A tryptophan in a loop of a Paenibacillus tail fiber assembly protein is the landmark of the site we are looking at, and our binder is an antibody Fv that gathers around it. The structures are computed, and so is every judgment of whether a change strengthens, weakens or maintains binding.

Here is the target: MSKIGPKVYYRKTTGEVIYITSQVESPWAVETTKEQDMGFYPQLKGFDPEQVDVLKLEFDKYTEDFTRAKSYWVNPDTGKLEFAYVDTGESKPDYQAPLTEQVSDLKARQDSTEAALLALMDVTKA

And here is the starting antibody: VH: EVKLEESGGGLVQPGRSMKLSCVASGFTFSDYIMNWVRQSPEKGLEWIAQILTKSDNYETYYSDSVKGRFTISRDDSKSSVYLQMKNLRSEDMGIYYCTWLEDGNLNWGQGTSVTVSS VL: DVVMTQTPLSLPVSLGDQASISCRSSQSLDKDPNLIVLHWYLQKPGQSPKLLIHRVSIRASGVPDRFSGSGSGTDFTLKISRVEAEDLGVYFCSQPSGYSETFGGGTKLELK

The predicted pose of the binder on its target:
């Protein structure tokens, strides 16, 4: 099964998202190049390829974040997709890492801390 | 050199069963989705069945014309795919091709002939 | 389901002629570039089908540049600029649909 995730096309210098492609699930699906997508999608036509970059996402990645966010961009310093979930009324949105990823990271750290505490408790009981 | 060699075809009476085999070489068989496609004078080329890879739990799909009568299976250790055909009908007659799906395109074997005649 | 209609069924030619084969789909194929919209296969006499053109217009490896594909939406065309004896056979268009692939009825390219 070929599962092709969304592709986020953005302006390299500003991180402004131009277009996000739909994801595809099919045995017959084939990955497309940046050149093929820029020739196909009307939203990408007219952009200089040297000024546009693409962030390929895994299938189903960040679906909840896209639904909840007020806006999003690709941080040009990190190359990572970030979301603003609240409209602060300011000219620059409050972008942050995906909340779904932050929750997952916090859970992993919690599990690791619990394992370290259990190991430490065994040592102190000896 | 890539090769797909189908076998197991021949003459069979209506209502009987037949099992086709296809042995592959020259590529990493376990990485690729396999299909059976048949060719008849009446219907031309007709996709019949598909079996996915291990990462997709070897899921199978069938055309409506053969669903419930045909079973596709594979053995990655033997680089082989099979088509078990039960309750054969005259409309099942044709040349059966083993195919591997690569980059959205089919790569075809040489075919094995199935004749259904009383 | 998508129906693929090829015309003509038979195309008699002389060597050196131009040839044009049409494939029409019952639905537009311009929805998703990742779901390859149309392929062409050539089946030479006594042989299995072989990929000739994929994704409407991209020639498969080793296919001469006298073959060209074009089209969009519902209408697709395969052209041969100068027919040679090795080009004789049956041409099939095809496209994926769900988990299956749908084939056109074929066009037999044959000598007059």
């Amino acid at each position: 099964m070929s599962k092709i995730g969304p592709k986020v096309y953005y302006r390299k210098t500003t991180g402004e998202v131009i277009y996000i492609t739909s994801q595809v699930e099919s045995p017959w699906a084939v990955e497309t190049t940046k050149e093929q997508d820029m020739g196909f999608y009307p939203q990408l036509k007219g952009f200089d390829p040297e000024q546009v970059d693409v962030l390929k996402l895994e299938f189903d990645k960040y679906t909840e974040d896209f639904t909840r966010a007020k806006s999003y961009w690709v941080n040009p310093d990190t190359g990572k997709l970030e979301f603003a979930y609240v409209d602060t009324g300011e000219s620059k949105p409050d972008y942050q890492a995906p909340l779904t990823e932050q929750v997952s990271d916090l859970k992993a750290r919690q599990d690791s801390t619990e394992a370290a505490l259990l190991a430490l408790m065994d040592v102190t009981k000896a | 050199e890539v090769k797909l060699e189908e076998s197991g075809g021949g003459l069979v009476q209506p209502g009987r069963s037949m099992k086709l085999s296809c042995v592959a070489s020259g590529f990493t068989f376990s990485d690729y989705i396999m299909n059976w496609v048949r060719q008849s004078p009446e219907k031309g080329l007709e996709w019949i069945a598909q079996i996915l890879t291990k990462s997709d739990n070897y899921e199978t799909y069938y055309s409506d014309s053969v669903k419930g009568r045909f079973t596709i299976s594979r053995d990655d250790s033997k680089s082989s795919v099979y088509l078990q055909m039960k309750n054969l009908r005259s409309e099942d007659m044709g040349i059966y091709y083993c195919t591997w799906l690569e980059d959205g395109n089919l790569n075809w074997g040489q075919g094995t002939s199935v004749t259904v005649s009383s | 389901d998508v129906v693929m209609t090829q015309t003509p069924l038979s195309l008699p030619v002389s060597l050196g002629d131009q040839a044009s084969i049409s494939c029409r789909s019952s639905q537009s194929l311009d929805k998703d570039p990742n779901l390859i919209v149309l392929h062409w296969y050539l089946q030479k006499p006594g042989q299995s089908p072989k990929l000739l053109i994929h994704r409407v217009s991209i020639r498969a490896s080793g296919v001469p540049d006298r073959f060209s594909g074009s089209g969009s939406g519902t209408d697709f065309t395969l052209k041969i600029s100068r027919v040679e004896a090795e080009d004789l056979g049956v041409y099939f268009c095809s496209q994926p649909s769900g988990y299956s692939e749908t084939f056109g009825g074929g066009t037999k390219l044959e000598l007059k």

H: and L: mark heavy- and light-chain residues, numbered sequentially along each chain, and target residues have no prefix. At the outset, both CDR3 loops surround that tryptophan, Trp28. CDR-H2 reaches Met1, while CDR-L1 stretches from Val24 to Phe40. Each mutant is compared with the baseline, the best design so far.

We begin with methionine in place of H:Leu101 and isoleucine in place of L:Pro33, a pair predicted to bind worse. The CDR-H3 leucine rests against Pro27 and Trp28, and the CDR-L1 proline against Phe40 and Tyr41. Both replacements are hydrophobic but more flexible, which may matter, though the mutant has no reliable pose to inspect.

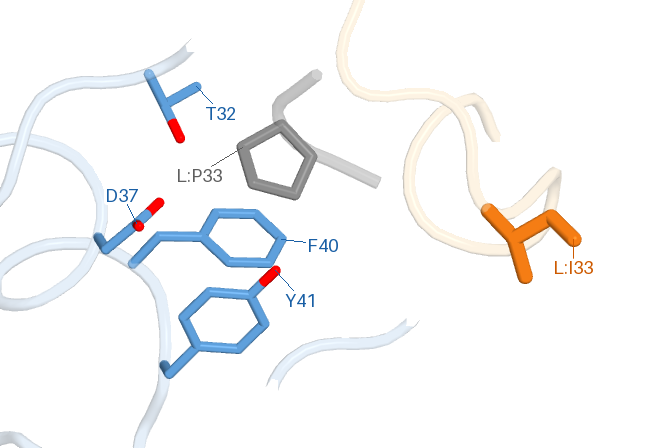
Isoleucine in place of L:Pro33 near Phe40 and Tyr41, with the old side chain gray, the new one orange and the target blue. The close-ups each come from a single predicted structure, whose polar contacts are dashed; a bond that most other predictions lack is treated as absent in the text.

Leucine in place of H:Gly104, with phenylalanine in place of L:Glu101, is disfavored by the calculation. The CDR-H3 glycine grazes Trp28 and Val30, and the CDR-L3 glutamate lies against Trp28. The new contacts are uncertain, but extra bulk could crowd the tryptophan.

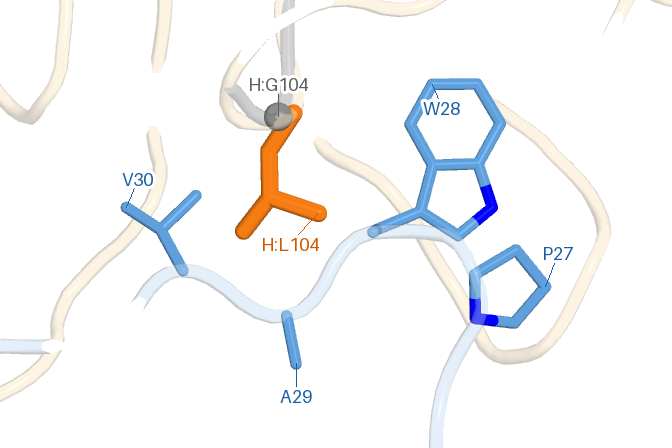
Leucine in place of H:Gly104, with Pro27 through Val30.

Threonine in place of L:Asp32 and lysine in place of L:Tyr99 give a predicted loss. The aspartate is at the fringe of the interface, whereas the CDR-L3 tyrosine covers Met1 and Pro27. Lysine may be a poor substitute for a ring on those nonpolar neighbors, although no clear pose emerges.

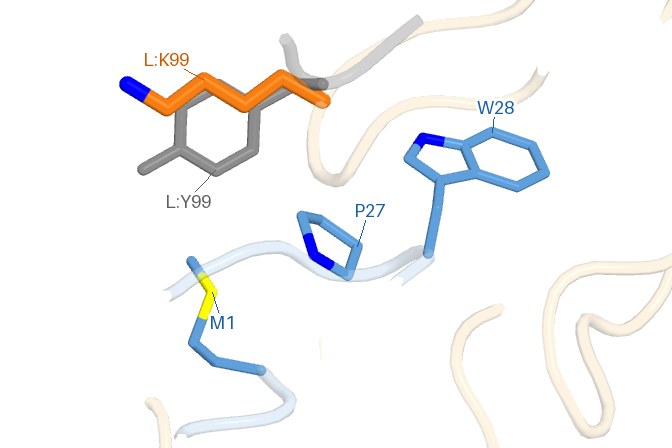
Lysine in place of L:Tyr99, with Met1, Pro27 and Trp28.

With valine in place of H:Asp56 and serine in place of H:Asp103, the antibody is predicted to bind worse. H:Asp103 only brushes Val30, but H:Asp56, in CDR-H2, hydrogen-bonds to the backbone of Met1. Valine's side chain cannot do that, a plausible cost even though the mutant cannot be placed reliably.

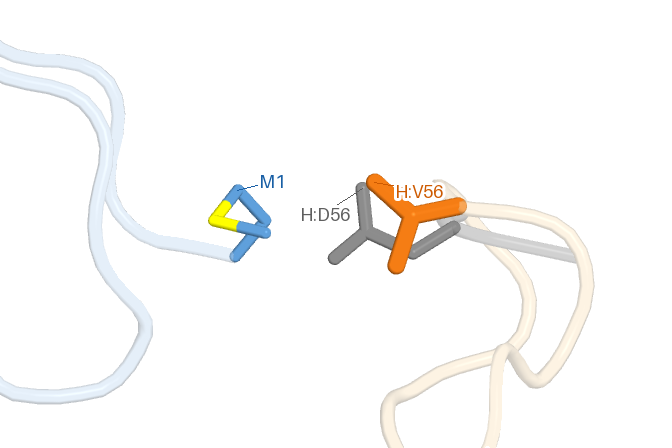
Valine in place of H:Asp56, beside Met1.

Leucine in place of L:Val37, together with methionine in place of L:Glu101, is predicted to bind better. The CDR-L1 valine has no consistent contact, while the longer leucine reaches Trp28 and Val30. Methionine keeps the glutamate's contact with Trp28 without its charge. Either could suit this nonpolar patch, and both enter the baseline.

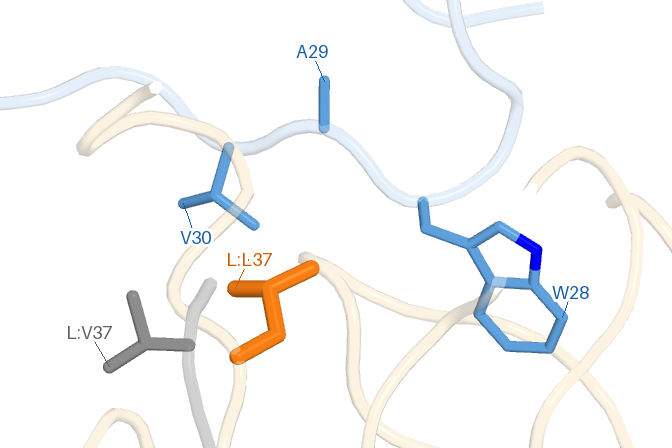
Leucine in place of L:Val37, with Trp28, Ala29 and Val30.

Proline in place of L:Lys31 and glycine in place of L:Met101 produce a large predicted loss. The lysine hardly meets Phe40, but proline could bend CDR-L1, and glycine removes a side chain lying against Trp28. Without a trustworthy pose, both remain possibilities.

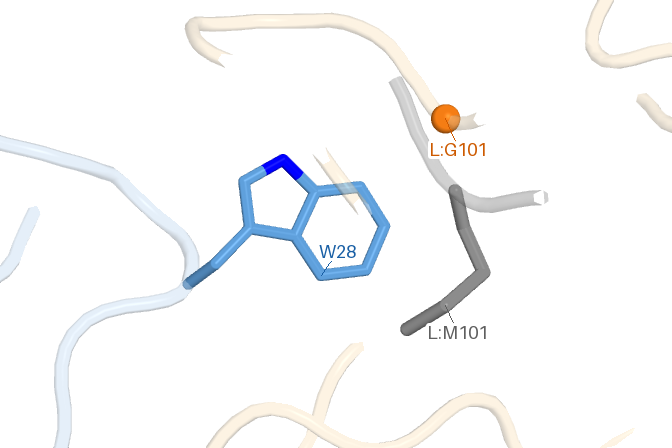
Glycine in place of L:Met101, beside Trp28.

The calculation disfavors asparagine in place of L:Asp30 with isoleucine in place of L:Leu35, both in CDR-L1. Position 30 loses a faint touch on Phe40. Isoleucine keeps Val24 but trades Trp28 and Ala29 for Ser26. Meanwhile L:Ile36 leaves Phe40 and L:Leu37 leaves Trp28, suggesting that small changes can unseat this loop.

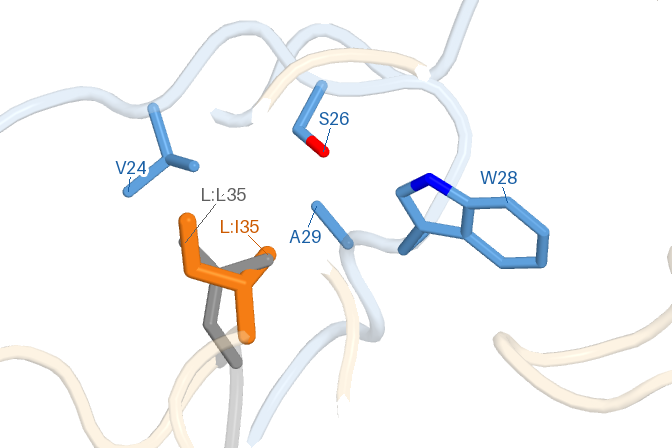
Isoleucine in place of L:Leu35, with Val24, Ser26, Trp28 and Ala29.

Glutamate in place of L:Asp32, alongside lysine in place of L:Pro33, is predicted to bind worse. The aspartate's glancing contacts with Val24 and Phe40 disappear, and lysine meets Ser22 where proline met Thr32, Phe40 and Tyr41. H:Asn35 and H:Trp47 gain contact with Trp28, but L:Asn34 loses its hydrogen bonds to the Val30 backbone. The losses apparently outweigh the gains.

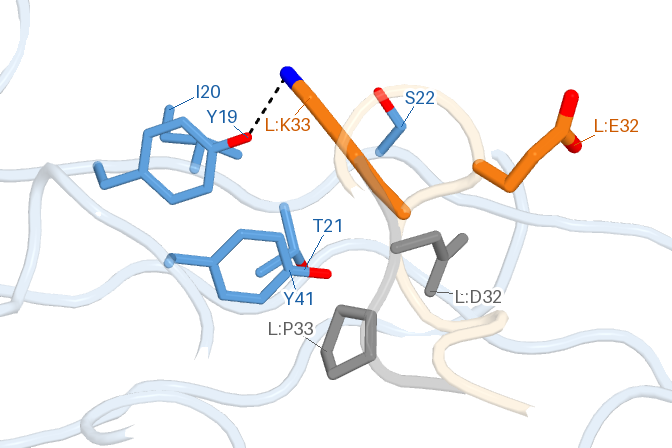
Lysine in place of L:Pro33 and glutamate in place of L:Asp32, with Tyr19, Ser22 and Tyr41.

Alanine in place of L:Pro33 and histidine in place of L:Gly98 are strongly disfavored. Alanine offers Phe40 and Tyr41 less surface, and the CDR-L3 glycine, which skims Ser26 and Trp28, may have no room for a ring. The pose is too uncertain to confirm either idea.

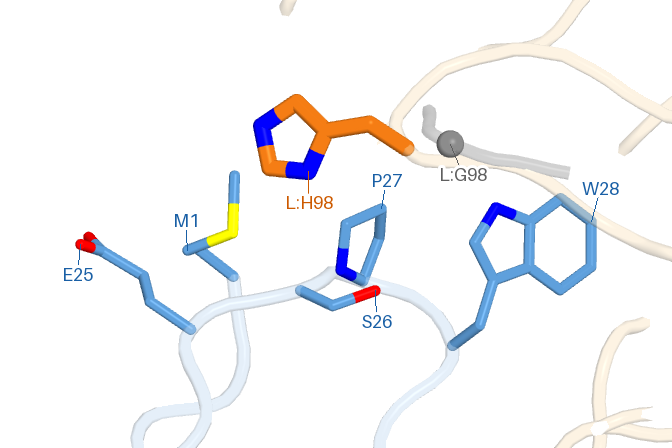
Histidine in place of L:Gly98, with Ser26, Pro27 and Trp28.

For threonine in place of H:Gly104 with glycine in place of L:Ser100, the predicted loss is large. The serine hydrogen-bonds to Trp28 through its backbone, which glycine retains but could loosen. No dependable pose results. Both mutants that enlarge H:Gly104 fare poorly, hinting at a tight spot, though each carries another mutation.

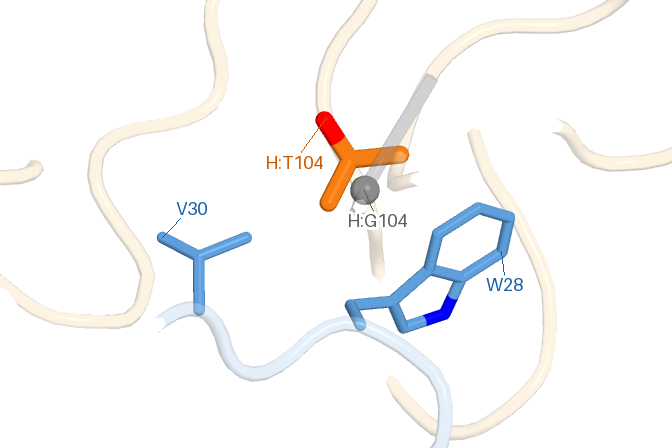
Threonine in place of H:Gly104, with Trp28 and Val30.

Phenylalanine in place of H:Asn35, plus tyrosine in place of H:Asp56, is predicted to bind worse. The CDR-H1 asparagine sits just within reach of Trp28, and the aspartate bonds to Met1. Rings may be too bulky for these polar positions, but the binding arrangement is unresolved.

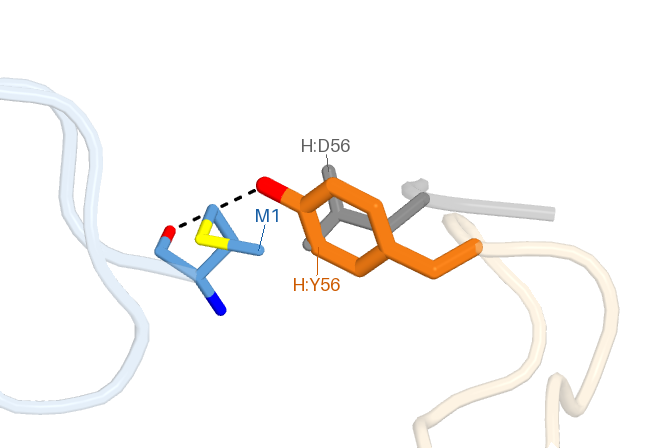
Tyrosine in place of H:Asp56, beside Met1.

Leucine in place of L:Asn34 and isoleucine in place of L:Pro96 bring a predicted loss. The CDR-L1 asparagine touches Ile4 and Val24 and hydrogen-bonds to the Val30 backbone, while the CDR-L3 proline sits against Trp28. Polar bonding or loop shape could suffer, and with no convincing pose we cannot say which.

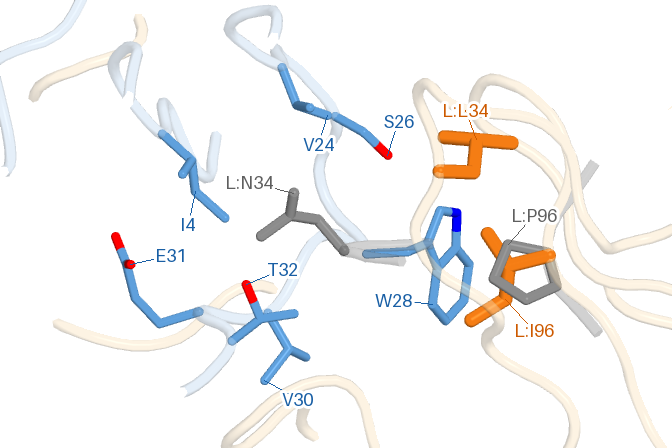
Leucine in place of L:Asn34 and isoleucine in place of L:Pro96, with Val24, Trp28 and Val30.

Valine in place of L:Asp30, with asparagine in place of L:Arg55, is disfavored. Position 30 skims Phe40 either way. The CDR-L2 arginine lightly touches Val30, Thr32 and Gln36, whereas the shorter asparagine holds no contact, and L:Asn34 slips off Val24. Lost reach may contribute, but these modest changes explain little.

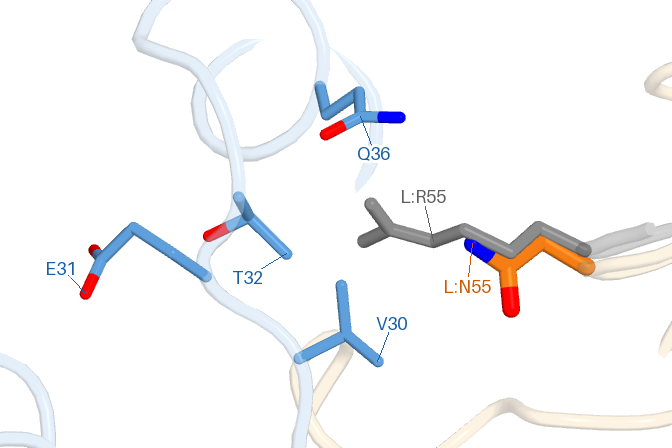
Asparagine in place of L:Arg55, with Val30, Glu31, Thr32 and Gln36.

Arginine in place of H:Leu52 and glutamate in place of H:Asp56, both in CDR-H2, yield a predicted gain. Leucine leans on Met1, whereas arginine hydrogen-bonds to the Pro27 backbone. Glutamate gives up the Met1 bond and just brushes Ser2. H:Asn35 and H:Trp47 take up Trp28 as H:Leu106 leaves it, and H:Tyr61 replaces H:Ile33 and H:Gln50 on Pro27. The new bond or the repacking could be responsible, and both mutations join the baseline.

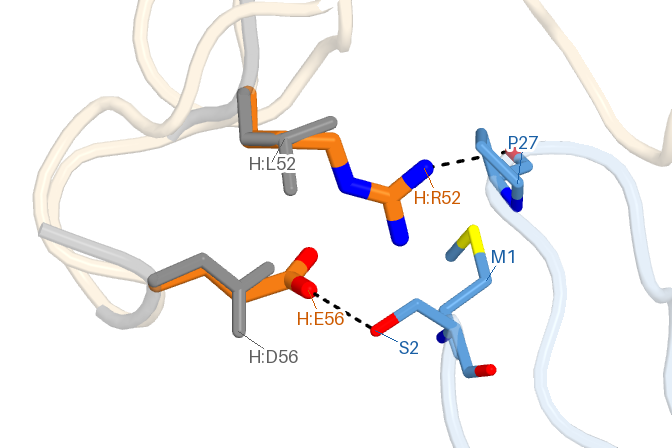
Arginine in place of H:Leu52 and glutamate in place of H:Asp56, with Met1, Ser2 and Pro27.

Leucine in place of L:Asn34, now with lysine in place of L:Arg55, is favored by the calculation. Leucine keeps Val24 but gives up Ile4 and the Val30 bonds, and lysine loses arginine's bond to the Glu31 backbone. L:Pro33 also leaves Thr32, Phe40 and Tyr41. In exchange, L:Asp30 bonds to Ser22, L:Asp32 bonds to Tyr19, and H:Leu106 returns to Trp28, so CDR-L1 seems to find a better seat. The same leucine appeared in a disfavored pair, so its partner or the changed baseline evidently matters. Both mutations are kept.

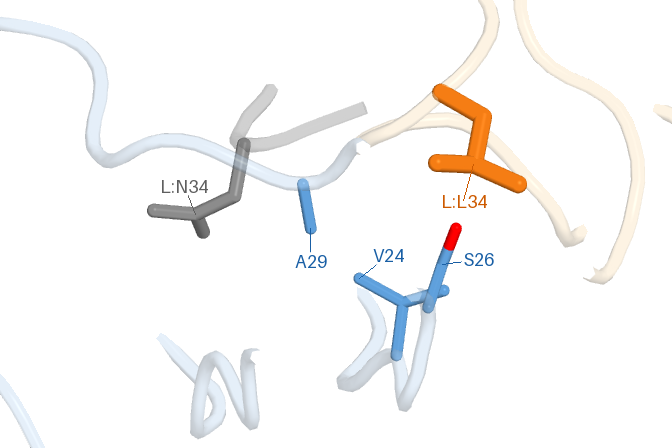
Leucine in place of L:Asn34, with Val24, Ser26 and Ala29.

That mutant is the best overall, predicted to bind far better than the start, with a confidently modelled interface: VH: EVKLEESGGGLVQPGRSMKLSCVASGFTFSDYIMNWVRQSPEKGLEWIAQIRTKSENYETYYSDSVKGRFTISRDDSKSSVYLQMKNLRSEDMGIYYCTWLEDGNLNWGQGTSVTVSS VL: DVVMTQTPLSLPVSLGDQASISCRSSQSLDKDPLLILLHWYLQKPGQSPKLLIHKVSIRASGVPDRFSGSGSGTDFTLKISRVEAEDLGVYFCSQPSGYSMTFGGGTKLELK

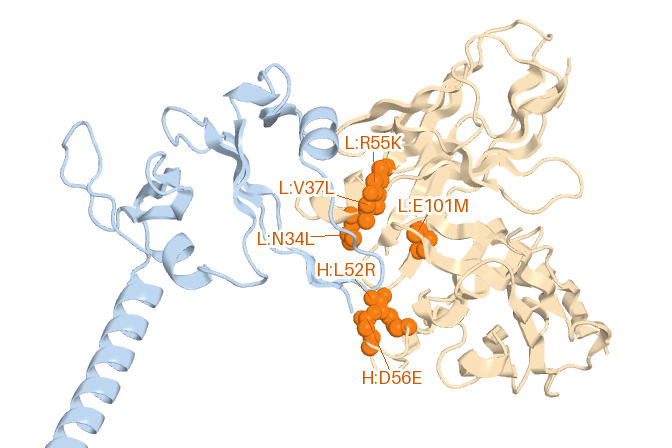
The final complex, with the target pale blue, the binder pale orange and the changed side chains as orange spheres.

So what does this target want? The predictions favor a largely hydrophobic enclosure for Trp28, built from H:Trp47, H:Leu101, H:Leu106, L:Pro96 and L:Met101, with H:Asn35 alongside and L:Leu37 on neighboring Ala29 and Val30. Around Met1 and Pro27, they favor the rings of H:Tyr61 and L:Tyr99 and long, charged hydrogen-bonding partners. In the final model, H:Arg52 bonds to Ser2 and the Pro27 backbone, while H:Glu56 and H:Glu59 bond to the Met1 backbone.

In CDR-L1, they favor an aspartate at L:32 for Tyr19 and Ser22, followed by nonpolar side chains: L:Pro33 and L:Leu34 on Val24, and L:Leu35 and L:Ile36 on Phe40.

They argue against enlarging H:Gly104 or L:Gly98, replacing L:Pro33, putting glycine at L:100 or L:101, and placing valine or tyrosine at H:56. Every mutation comes with a partner, however, so each of these preferences is an inference from pairs.